Q: The site on this target, the CRISPR type III-B protein Cmr5 from Bacillaceae, includes a tryptophan. How does the 74-residue minibinder meet it?

Target: MKSLDAHYANIALQSIQELEKSDEAFKTSFGSLCHQFPSMVRLNGLRLTVAFYESKKENTAHARYLAGLKAALGVSISANDIPERGAEYRRMTEQALRASIWFKRYAEAILKCSPTSEPVREGDV

Starting binder: NEEEIMDFYALVGISLYKIGKKGDKGAYRALVEEIRSAPKENLRASLEQVREWAEAYPDSEDLREIYRLVKERL

A: The binder's first helix rests Met6 and Tyr9 against that residue, target Trp102, and runs on toward target Gln17 and Glu20. All structures and binding changes here are computed, and none is confirmed by measurement.

Q: Is the binder mutant W53H predicted to improve on the start?

A: No, it is a step backward. Trp53, in the binder's third helix, lies against target Leu13, while histidine makes no lasting contact. The smaller, more polar ring probably cannot cover that leucine.

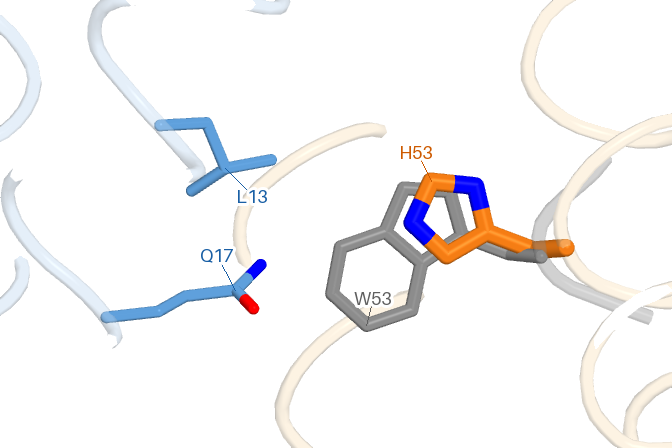
W53H beside target Leu13 and Gln17, with the old side chain gray, the new one orange and target residues blue. Only one of the repeated predictions is pictured each time, with dashes for its possible hydrogen bonds; only those that persist from model to model count as bonds in the text.

Q: If we introduce E2D and A10D, should we expect improvement?

A: No, expect a steep decline. In the first helix, binder Glu2 grazes target Met1, Lys2 and Arg98, and binder Ala10 grazes target Trp102, Arg105 and Tyr106. The mutant cannot be placed reliably. A charge beside aromatic rings may be costly, but either mutation could be responsible.

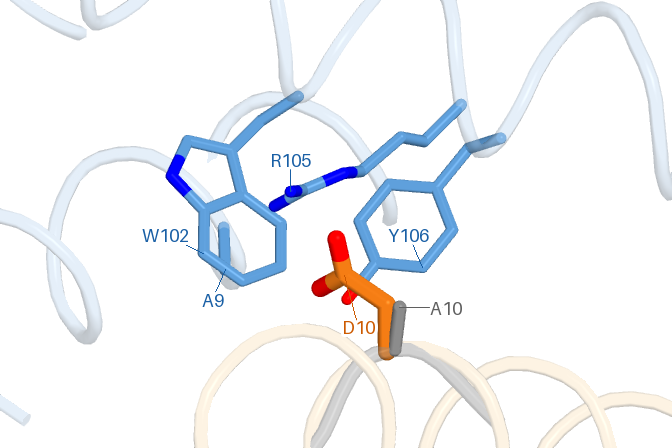
A10D laid onto the earlier pose, with target Ala9, Trp102, Arg105 and Tyr106.

Q: How is binding affected by A10V?

A: Negatively, the prediction says. Valine makes fuller contact with target Trp102, Arg105 and Tyr106, but binder Met6 loses target Asp5 and binder Tyr17 loses target Ile110. Branching so near the backbone may shift the helix.

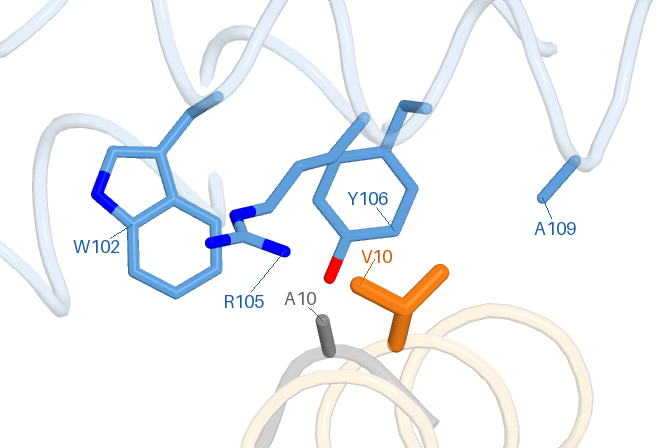
A10V with target Trp102, Arg105, Tyr106 and Ala109.

Q: Is E3T predicted to be an improvement?

A: No, it is roughly equal. Neither side chain keeps contact with the target from this early spot in the first helix. The start remains the best design so far.

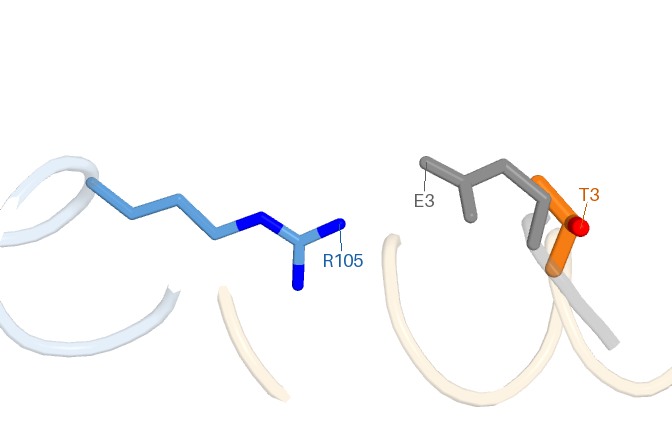
E3T with target Arg105.

Q: Should we expect M6D to help?

A: No, expect a large decline. Binder Met6 fits among target Met1, Asp5, Trp102 and Arg105. Aspartate still touches the methionine and tryptophan, but brings a negative charge close to target Asp5, which likely repels it.

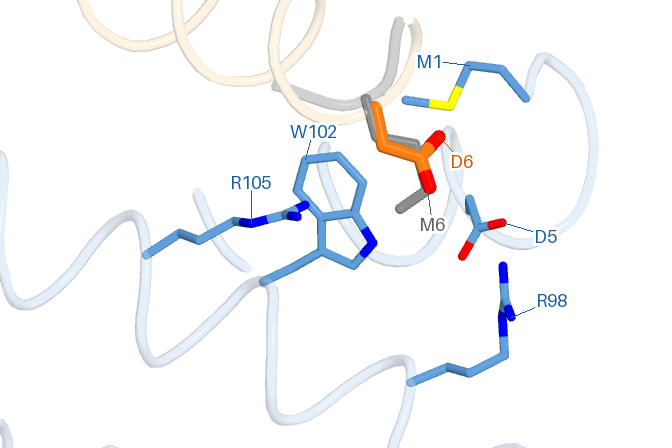
M6D with target Met1, Asp5, Arg98, Trp102 and Arg105.

Q: What does Y17R do to binding?

A: Predicted binding suffers badly. Binder Tyr17, further along the first helix, leans on target Gln17 and Ile110. Arginine hydrogen-bonds to the glutamine but leaves the isoleucine, suggesting a ring suits this partly nonpolar patch better. Other losses include the salt bridge from binder Lys22 to target Glu20.

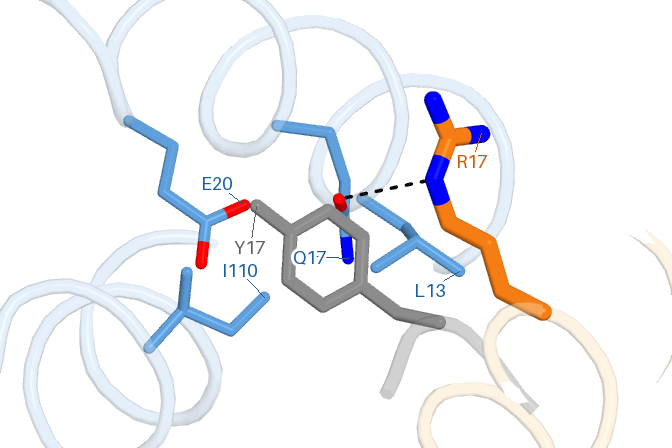
Y17R with target Leu13, Gln17, Glu20 and Ile110.

Q: Are I5K and M6Y together predicted to beat the best design so far?

A: No, they are a long step backward. Both replace nonpolar side chains touching target Met1, one with a charge and one with a bulky ring. The mutant's placement is too uncertain for contacts to explain the drop.

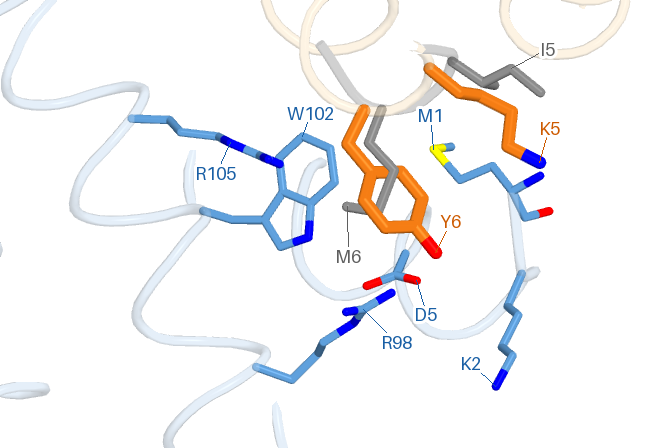
I5K and M6Y laid onto the earlier pose, with target Met1, Lys2, Asp5, Arg98, Trp102 and Arg105.

Q: With M6Q and D7N, should the binder improve?

A: Yes, improvement is expected, and both are carried forward. Binder Gln6 stays against target Met1 and Trp102, and its neutral amide hydrogen-bonds to target Asp5. Binder Asn7 only brushes target Arg105, where aspartate forms a salt bridge. This mutant alone cannot divide the credit.

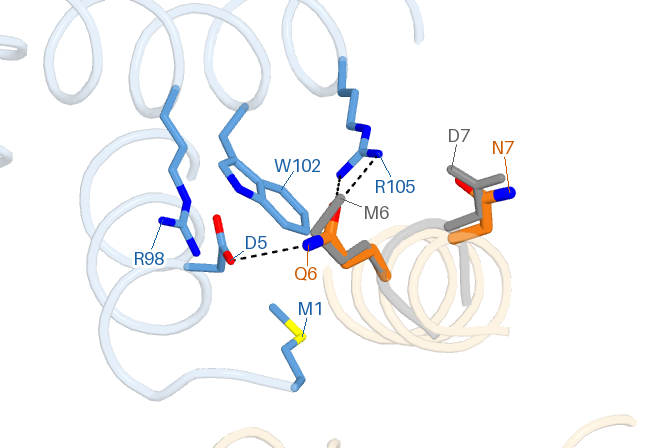
M6Q and D7N with target Met1, Asp5, Arg98, Trp102 and Arg105.

Q: How does A10F affect binding?

A: Positively, by prediction, so it joins the best design so far. Where alanine only skims target Trp102 and Tyr106, phenylalanine settles against both, plus Arg105 and Ala109. Unlike valine, it branches further from the backbone and offers a flat ring, which plausibly suits this aromatic patch. Binder Asn7 gains a hydrogen bond to target Arg105 and binder Glu2 a salt bridge to target Arg98, though contacts with target Met1 are lost.

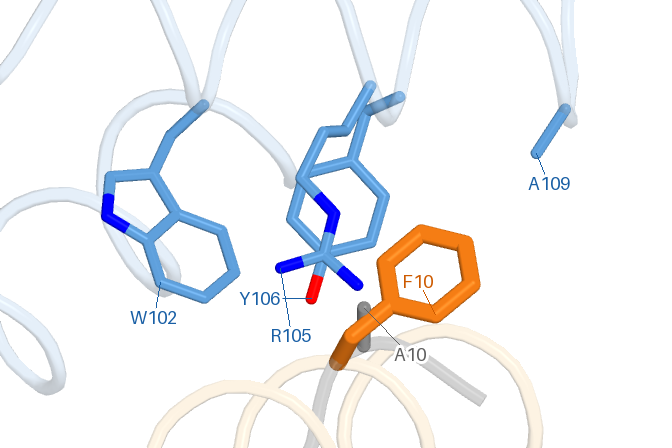
A10F with target Trp102, Arg105, Tyr106 and Ala109.

Q: Is Q6L with K21V a predicted improvement?

A: No, it is a major setback. Binder Leu6 touches target Asp5 but cannot hydrogen-bond to it, and loses target Trp102. Binder Lys21 has a hydrogen bond to target Gln17 and a salt bridge to Glu20, whereas valine simply rests against the glutamate. Losing polar partners at either position could matter.

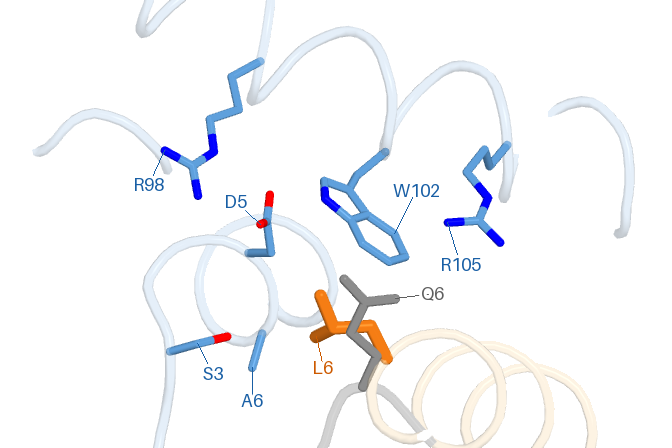
Q6L with target Ser3, Asp5, Ala6, Arg98, Trp102 and Arg105.

Q: If we make I14Q and Q49R, should we expect a gain?

A: No, expect a sharp decline. Binder position 14 trades nonpolar contact with target Ile110 for a polar side chain against target Ala109, possibly a poor match. In the third helix, binder Arg49 keeps a hydrogen bond to target Asn10 and adds one to Tyr106, but loses glutamine's close fit against the asparagine. Neither mutation is isolated.

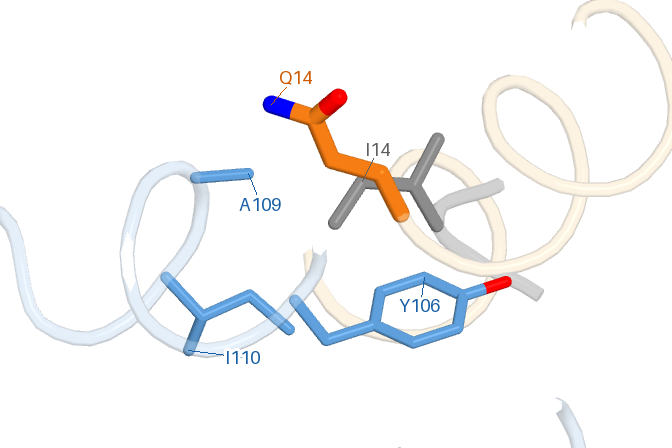
I14Q with target Tyr106, Ala109 and Ile110.

Q: How is binding affected by the reversal N7D?

A: Negatively, as modelled. The hydrogen bond to target Arg105 becomes a salt bridge, but binder Glu2 loses its bridge to target Arg98 and binder Tyr9 changes partners. An ion pair may not repay the cost of shedding water here.

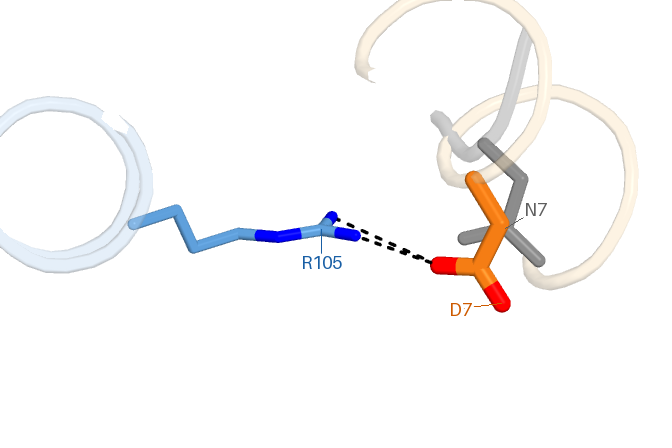
N7D with target Arg105.

Q: Is Y9L with F10K predicted to do better?

A: No, it does far worse. Binder Tyr9 lies along target Ser3, Asp5 and Ala6, and binder Phe10 covers the aromatic patch. Removing both rings probably strips away much of the fit, but the mutant has no dependable placement to confirm that.

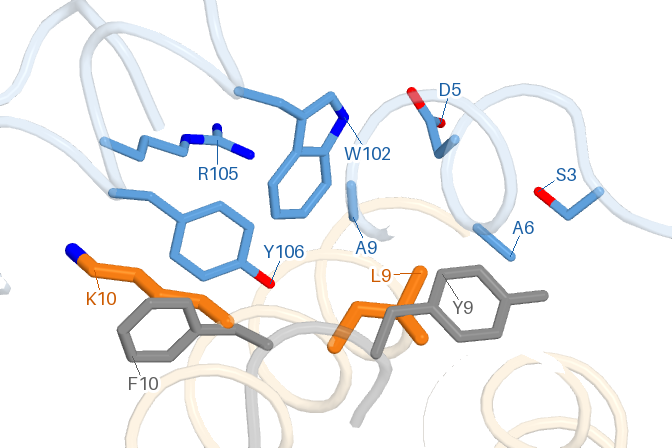
Y9L and F10K with target Ser3, Asp5, Ala6, Ala9, Trp102, Arg105 and Tyr106.

Q: Should we expect improvement from Q6E with N7D?

A: No, expect a large decline. Binder Glu6 and Asp7 form salt bridges to target Arg98 and Arg105 respectively, but the hydrogen bond to target Asp5 gives way to neighboring negative charges. Since N7D alone costs less, Glu6 probably adds harm, echoing M6D.

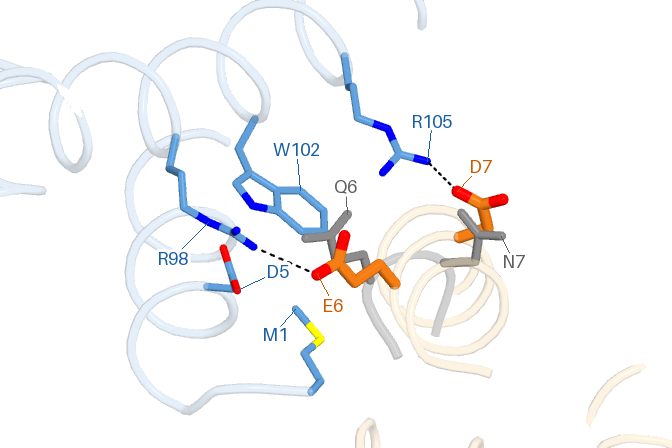
Q6E and N7D with target Met1, Asp5, Arg98, Trp102 and Arg105.

Q: How do I14V and K21I affect binding?

A: Positively, in the prediction, and both are kept. Binder position 14 stays nonpolar, moving from target Ile110 to Tyr106. Binder Ile21 gives up lysine's polar bonds but lies against both target Gln17 and Glu20, perhaps along their carbon stems. Binder Ile5, Gln6 and Tyr9 regain target Met1, while the bridge to target Arg98 goes. Either mutation could supply the gain.

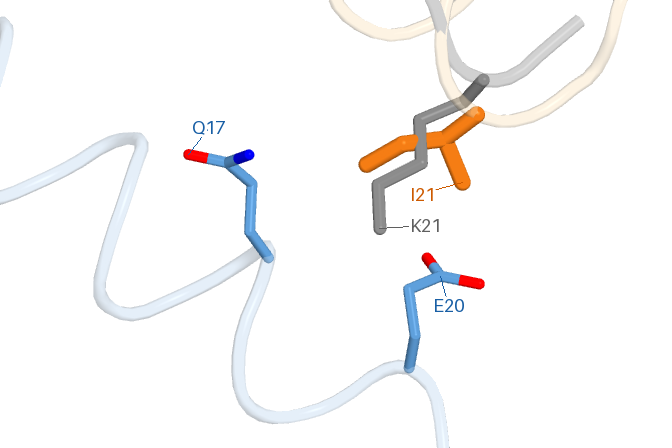
K21I with target Gln17 and Glu20.

Q: Is Y9R predicted to improve on the best design so far?

A: No, it is a big step backward. Binder Tyr9 now touches target Met1, Ala6 and Ala9 and hydrogen-bonds to Asn10. Of these, arginine keeps only Ala6, adding target Trp102 and a backbone hydrogen bond with Tyr106. A ring likely covers this largely nonpolar surface better than a flexible, charged chain.

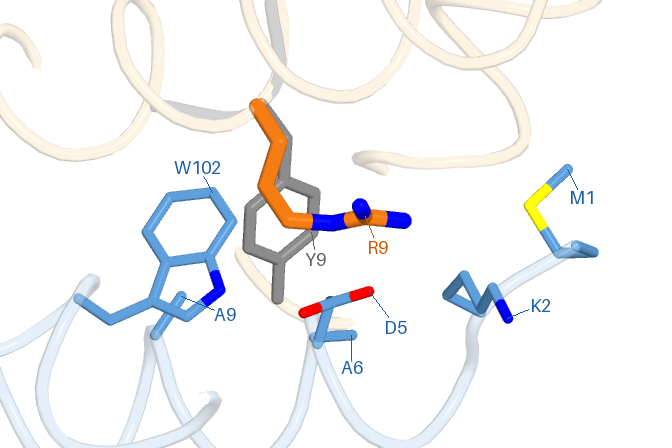
Y9R with the old binder laid onto the new pose, beside target Met1, Lys2, Asp5, Ala6, Ala9 and Trp102.

Q: Which design is best overall?

A: The one carrying M6Q, D7N, A10F, I14V and K21I. It is predicted to be far better than the start, and its interface is modelled with confidence.

Final binder: NEEEIQNFYFLVGVSLYKIGIKGDKGAYRALVEEIRSAPKENLRASLEQVREWAEAYPDSEDLREIYRLVKERL

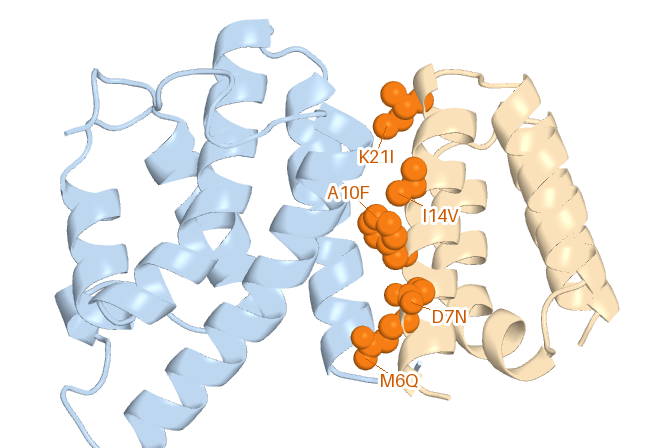
The final complex, with the target pale blue, the binder pale orange and side chains that differ from the start as orange spheres.

Q: What does this target want from a binder?

A: The predictions favor an aromatic binder face: Phe10 against target Trp102 and Tyr106, Tyr9 over target Met1, Ala6 and Ala9, Tyr17 reaching target Ile110, and Trp53 on target Leu13. Beside it they favor neutral amides at binder positions 6 and 7, hydrogen-bonding to target Asp5 and Arg105. Nonpolar Val14 and Ile21 are favored as a pair, while binder Lys22 and Tyr57 supply polar contacts to target Glu20 and Gln17.

They disfavor acids at binder positions 6 and 7, especially beside target Asp5, along with valine at 10, histidine at 53 and charged replacements for the interface rings.